The binder covers a mostly helical surface of an acyl carrier protein from Actinomycetes, where exposed leucine and alanine side chains lie among acidic and other polar residues. Two helices of the 94-residue minibinder face this surface. All structures and outcomes here are computed, not measured.

Target: MTKINLDDVRRLLRESAGVDESIDLDGDVGDLEFQDLGYDSLAVLELTARIEQEYGVKVREDDVTELTTPARLVDYVNRHVVVP

Starting binder: SPADFEFLLLSFGVARIIKRYAKKGDKEAAEAYEKVEKIVKKLYALVMGPPEPGEDEKIAKLQAEMLKQAEEFAKSHKDKEAAKLLEQMKALVQ

The two are predicted to dock like this:
Amino acid sequence: MTKINLDDVRRLLRESAGVDESIDLDGDVGDLEFQDLGYDSLAVLELTARIEQEYGVKVREDDVTELTTPARLVDYVNRHVVVP
Amino acid sequence: SPADFEFLLLSFGVARIIKRYAKKGDKEAAEAYEKVEKIVKKLYALVMGPPEPGEDEKIAKLQAEMLKQAEEFAKSHKDKEAAKLLEQMKALVQ
């Protein structure tokens, strides 16, 4: 299993929800809230579903409300990656 | 199931298209988005969450509701991308 980084989240956001022209997703966005980046709750849920598809990490729905920033999402996924 | 997961992903895509119209001030799309958001969140909980008794029937009902919303939207807005996703979603539930 592979740990993810902020670039992986950037890629997934571009592939799914897209990017607002006013937002520099390549910038220092890790601590910005998804809502401030233009992503609503449904966009975050899509992101979590795609992460499970690509990395095999199940994101509990009860935990999604706490994954408010890209950095928190990266940390969550990497804490739940099983290393043999 | 793999088919239910793919349907869920396509549902996110339809919701995204509807939101795009709503952001441009389309009130009909805004109302549709509110309905679709609820449907997709329930589908997410069932498909991605732990197994529940009767989940197959609940998923099928929600998929039918989602198809209805997607079809109404695609027809009323004549959006080719939404129509393409709708056809893919229909194929998964047959």

Each trial makes substitutions in the binder and compares the result with the baseline, the best design so far.

Trial 1 changes arginine 16 to glutamine and lysine 41 to phenylalanine. In the first helix, Arg16 forms a salt bridge with target Glu46 and hydrogen-bonds to the target's Ser16 backbone; in the second, Lys41 hydrogen-bonds to target Ser41. Together the substitutions make for a worse predicted binder. Gln16 reaches Glu46 with only a neutral hydrogen bond, and Phe41 keeps the packing but not the bond to Ser41. Either loss could be responsible.

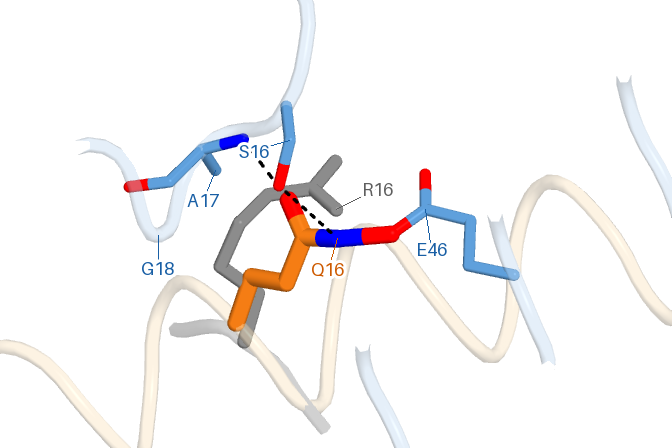
Arginine 16 to glutamine beside target Ser16, Ala17 and Glu46, with the old side chain gray, the new one orange and target residues blue. Each close-up shows one of several predicted models, with close polar atoms joined by dashes; the discussion ignores those that don't recur across predictions.

Trial 2 changes glutamate 34, a second-helix residue with no steady target contact, to glycine. Predicted affinity is maintained, and the baseline stands. Gly34 makes no contact either, so the position seems to contribute little directly.

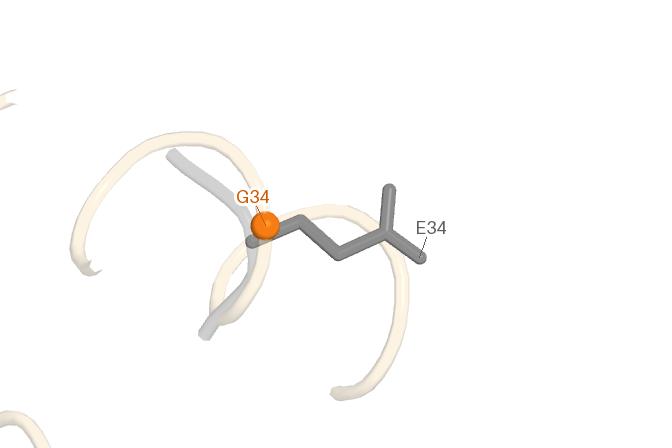
Glutamate 34 to glycine, with no target residue near enough to draw.

Trial 3 changes arginine 16, the partner of target Glu46 and Ser16, to leucine. The substitution appears detrimental to predicted binding. Leu16 merely rests against target Ala17. Together with the glutamine variant, this suggests that the site favors a long, positively charged hydrogen-bond donor.

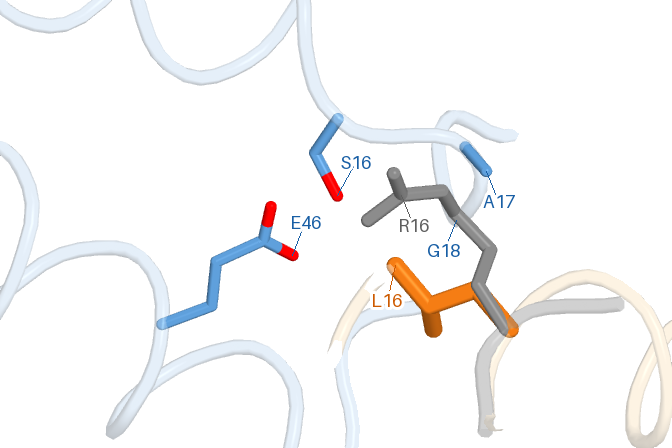
Arginine 16 to leucine, near target Ser16, Ala17 and Glu46.

Trial 4 changes phenylalanine 12 to methionine and tyrosine 44 to lysine. Phe12, in the first helix, lies against target Leu42, Leu45 and Glu46; Tyr44, in the second, contacts target Leu45 and Glu61 and hydrogen-bonds to Thr48. Set against the baseline, modelled binding is far inferior. Met12 loses Leu42, while Lys44 gives up the Thr48 bond and pairs with target Glu52. The new salt bridge probably cannot make up for two lost aromatic rings.

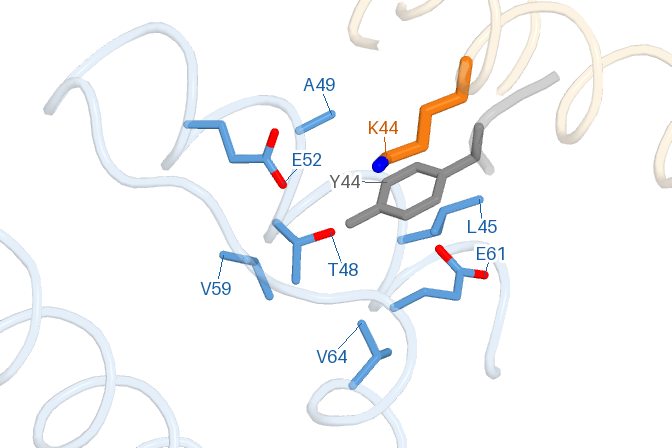
Tyrosine 44 to lysine, among target Leu45, Thr48, Glu52 and Glu61.

Trial 5 changes phenylalanine 12 to arginine and alanine 15 to methionine. Phe12 covers the two target leucines, and nearby Ala15 only grazes Leu42. With both substitutions in place, the binder is expected to bind far worse. No reliable bound arrangement emerges. A charge on the hydrophobic patch or crowding by methionine could explain this.

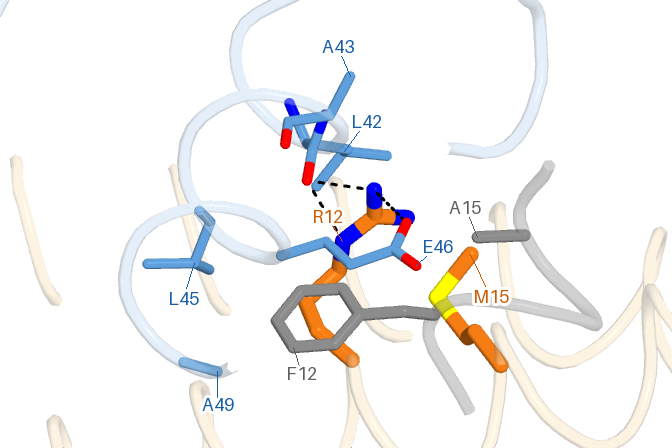
Phenylalanine 12 to arginine and alanine 15 to methionine, by target Leu42, Leu45 and Glu46.

Trial 6 changes phenylalanine 12, on the same leucines, to tyrosine, and lysine 19, which forms a salt bridge from the first helix to target Asp40, to arginine. The pair makes for a worse predicted binder. Both new residues keep their predecessors' partners, but binder Glu37 and Lys41 lose their hydrogen bonds to target Ser41. The added hydroxyl or the bulkier arginine may disturb the fit.

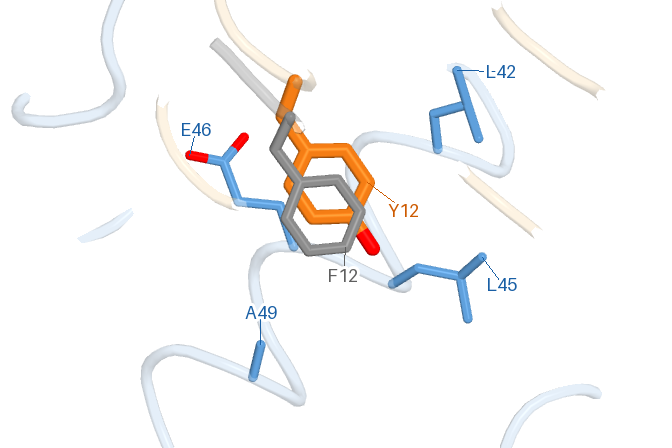
Phenylalanine 12 to tyrosine, against target Leu42, Leu45, Glu46 and Ala49.

Trial 7 changes lysine 78, a loop residue without steady target contact, to glycine. Computed affinity holds level, and the baseline is kept. Gly78 likewise stays clear of the target, which probably explains the tolerance.

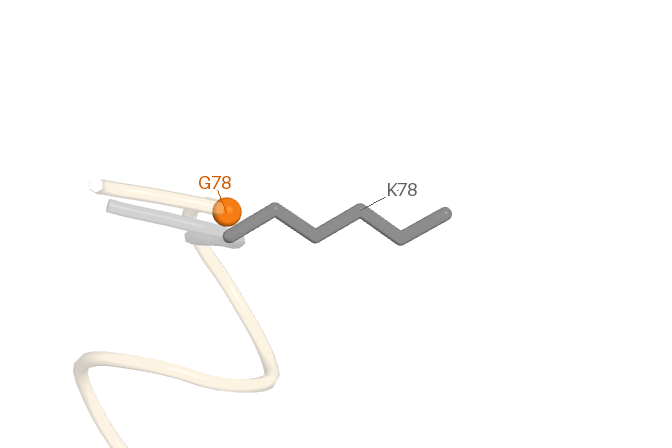
Lysine 78 to glycine, with no target residue in drawing range.

Trial 8 changes glutamate 37 to valine. From the second helix, Glu37 hydrogen-bonds to target Ser41 and touches Leu42. The substitution appears beneficial to predicted binding and enters the baseline. Val37 only brushes Leu42, but binder Phe12 and Tyr44 gain contact with target Ala49, and Tyr44 bonds to the target's Val59 backbone. Binder Met48 loses Ala49 and a backbone bond to target Lys58. Removing a negative charge near target Asp40 may let the rings settle better.

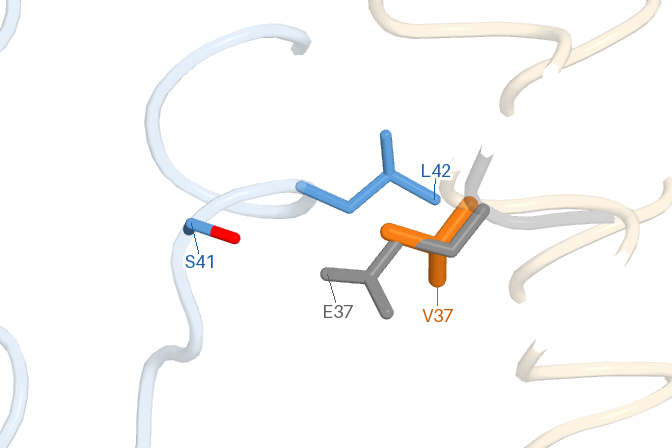
Glutamate 37 to valine, next to target Ser41 and Leu42.

Trial 9 changes lysine 19, the partner of target Asp40, to alanine. Modelled binding is indistinguishable from that of the baseline, which is retained. Ala19 has no steady contact, so the salt bridge seems dispensable, perhaps because water competes for these charges at the edge of the interface.

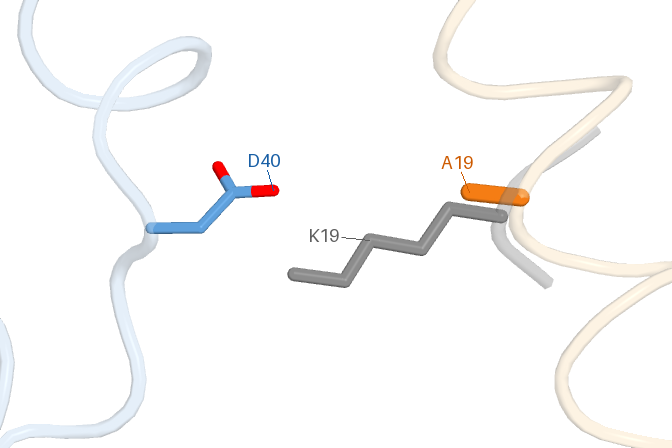
Lysine 19 to alanine, opposite target Asp40.

Trial 10 changes phenylalanine 5 to tyrosine and phenylalanine 12 to glutamate. Phe5, early in the first helix, rests on target Ala49 and Gln53, while Phe12 now spans target Leu42, Leu45, Glu46 and Ala49. This variant is expected to bind far worse. Its placement on the target is uncertain. A carboxylate would suit neither the leucines nor Glu46, although Tyr5 may also contribute.

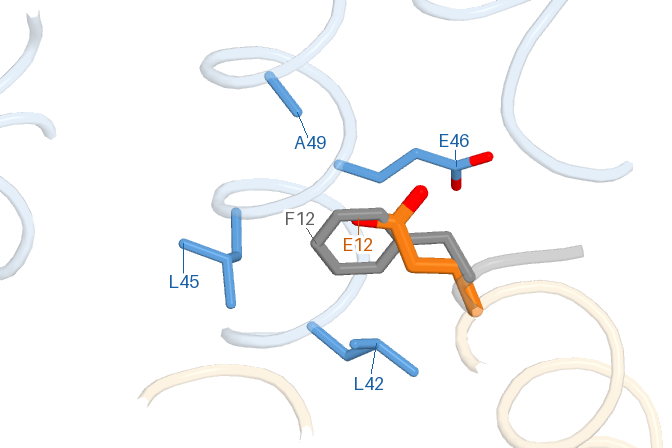
Phenylalanine 12 to glutamate, with target Leu42, Leu45, Glu46 and Ala49.

Trial 11 changes valine 40 to aspartate and tyrosine 44 to lysine. Val40, in the second helix, contacts target Leu42, and Tyr44 bonds to target Thr48 and Val59 while covering Leu45 and Ala49. The two make for a much worse predicted binder. Binder Asp40 scarcely reaches the leucines. Lys44 again pairs with target Glu52, but lacks both hydrogen bonds and approaches the positive charge of target Lys58. Both charges seem poorly matched to this largely nonpolar surface.

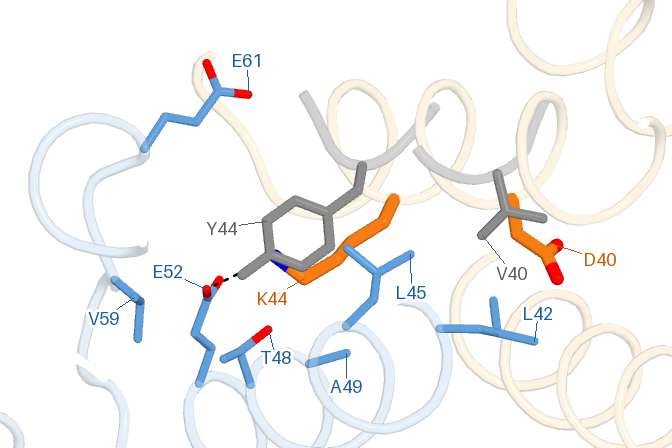
Valine 40 to aspartate and tyrosine 44 to lysine, facing target Leu42, Leu45, Thr48 and Glu52.

Trial 12 changes tyrosine 44, with its broad packing and two hydrogen bonds, to leucine. Predicted affinity decreases. Leu44 touches only target Leu45, and the binder shifts, taking Phe12 away from target Ala49. Hydrophobicity alone seems insufficient: leucine, like lysine, lacks the ring and the hydroxyl it holds in place.

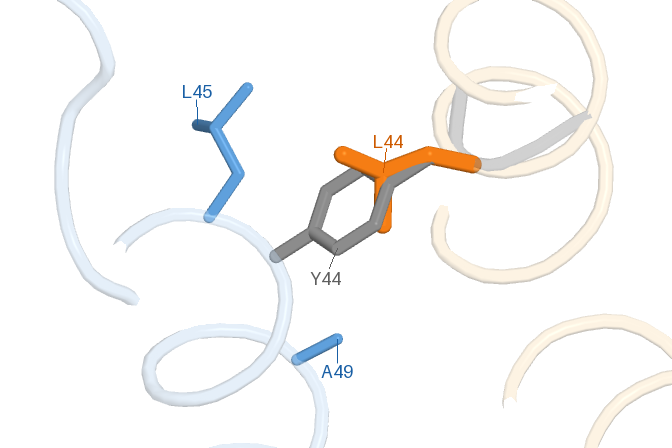
Tyrosine 44 to leucine near target Leu45 and Ala49, with the old binder superimposed on the new pose.

Trial 13 changes phenylalanine 5, on target Ala49 and Gln53, to histidine, and methionine 48, which lies against target Glu52 and Lys58 from the second helix, to lysine. The pair appears highly detrimental to predicted binding. Both new side chains make only glancing contact, and binder Tyr44 loses target Val59. This end of the interface probably loosens, though the two effects cannot be separated.

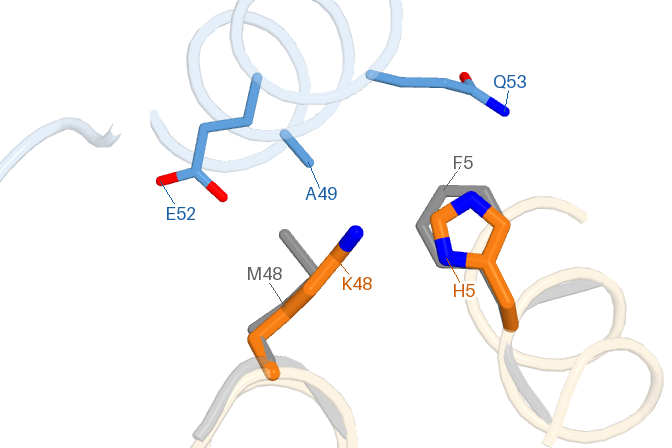
Phenylalanine 5 to histidine and methionine 48 to lysine near target Ala49, Glu52 and Gln53, with the old binder overlaid on the new pose.

Trial 14 changes valine 40, on target Leu42, to isoleucine, and methionine 48, on target Glu52 and Lys58, to asparagine. Computed binding is comparable to the baseline's, and neither substitution is carried forward. Ile40 preserves the leucine contact, while Asn48 hydrogen-bonds to target Glu52 and the Val59 backbone. These bonds may compensate for the smaller side chain.

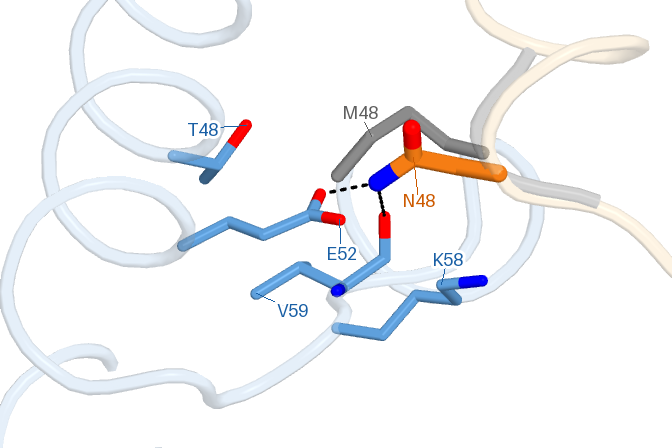
Methionine 48 to asparagine, amid target Thr48, Glu52, Lys58 and Val59.

Trial 15 changes phenylalanine 12, at the center of the target's leucine and alanine patch, to arginine. With this substitution, the binder is expected to bind far worse. No dependable pose is found, so arginine here is disruptive even without the methionine of trial 5. The cost of burying a charge and losing the ring likely outweighs any attraction to target Glu46.

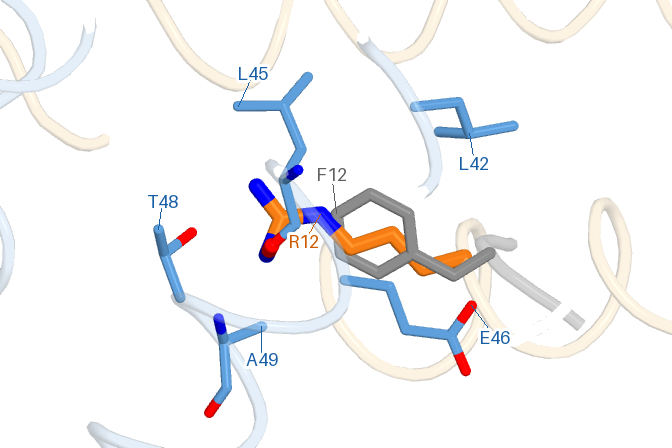
Phenylalanine 12 to arginine, surrounded by target Leu42, Leu45, Glu46 and Ala49.

Trial 16 changes leucine 9, a first-helix residue in light contact with target Ala49, Arg50 and Gln53, to alanine. This makes for a worse predicted binder. Ala9 has no steady contact, binder Phe12 loses target Ala49, and binder Tyr44 no longer packs against target Val59. Leucine may help to seat the aromatic residues.

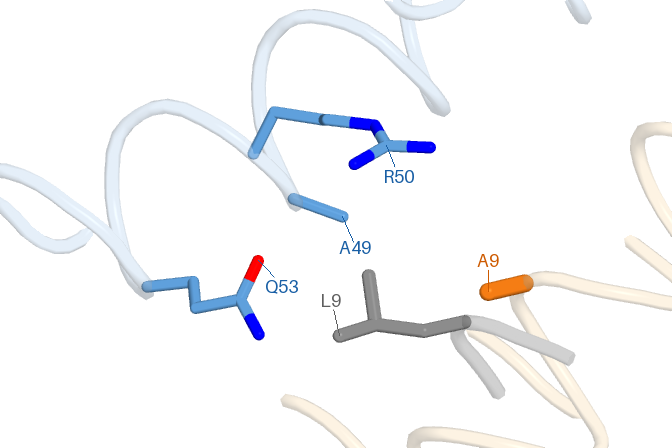
Leucine 9 to alanine, across from target Ala49, Arg50 and Gln53.

Trial 17 changes proline 2, at the start of the first helix, to asparagine, and glutamate 34 to glycine. Neither original residue has a steady target contact. Predicted affinity increases, and both substitutions join the baseline. The new residues also stay off the target, and the contacts do not explain the gain. Gly34 alone was neutral, but on an earlier baseline, so Asn2 cannot be given sole credit.

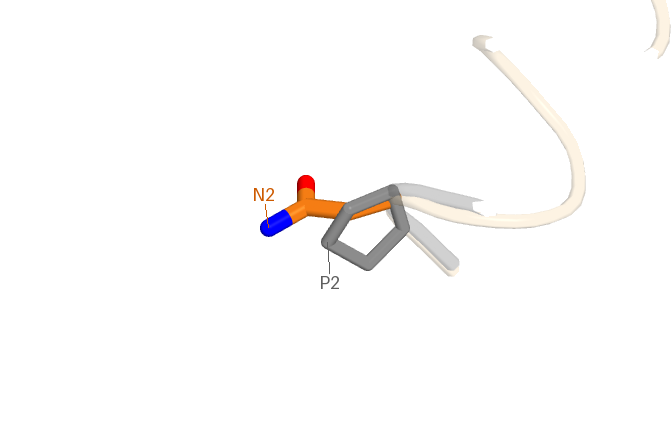
Proline 2 to asparagine, with no target residue close enough to show.

The best design overall carries proline 2 to asparagine, glutamate 34 to glycine and glutamate 37 to valine. Its interface is confidently modelled, and its predicted binding is far better than that of the starting binder.

Final binder: SNADFEFLLLSFGVARIIKRYAKKGDKEAAEAYGKVVKIVKKLYALVMGPPEPGEDEKIAKLQAEMLKQAEEFAKSHKDKEAAKLLEQMKALVQ

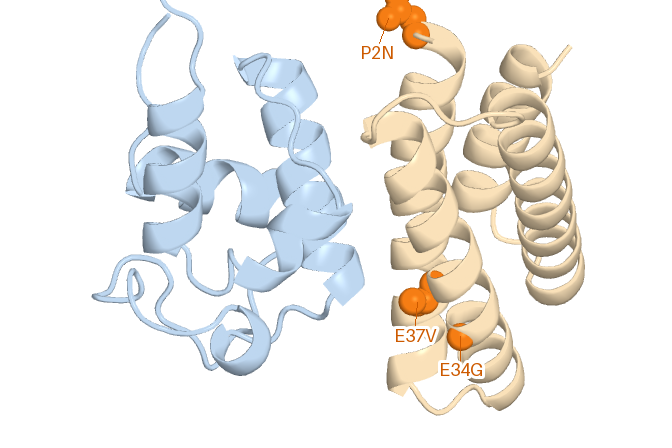
The final complex, with the target pale blue, the binder pale orange and side chains that differ from the start as orange spheres.

On this target, the predictions favor aromatic cover of the patch formed by Leu42, Leu45 and Ala49. Binder position 12 prefers phenylalanine, and position 44 prefers tyrosine, which also hydrogen-bonds to target Thr48 and the Val59 backbone. Leucine at binder position 9 appears to support them, and arginine at 16 supplies the charged partner for target Glu46. Valine outperforms glutamate at binder position 37, near the target's Asp40.

Paired substitutions suggest, less firmly, keeping phenylalanine at binder position 5, a branched hydrophobic residue at 40, and methionine or asparagine at 48. The salt bridge from binder Lys19 appears optional. The predictions argue most strongly against replacing the ring at position 12 or 44 with a charged side chain, even where an opposite charge on the target lies within reach.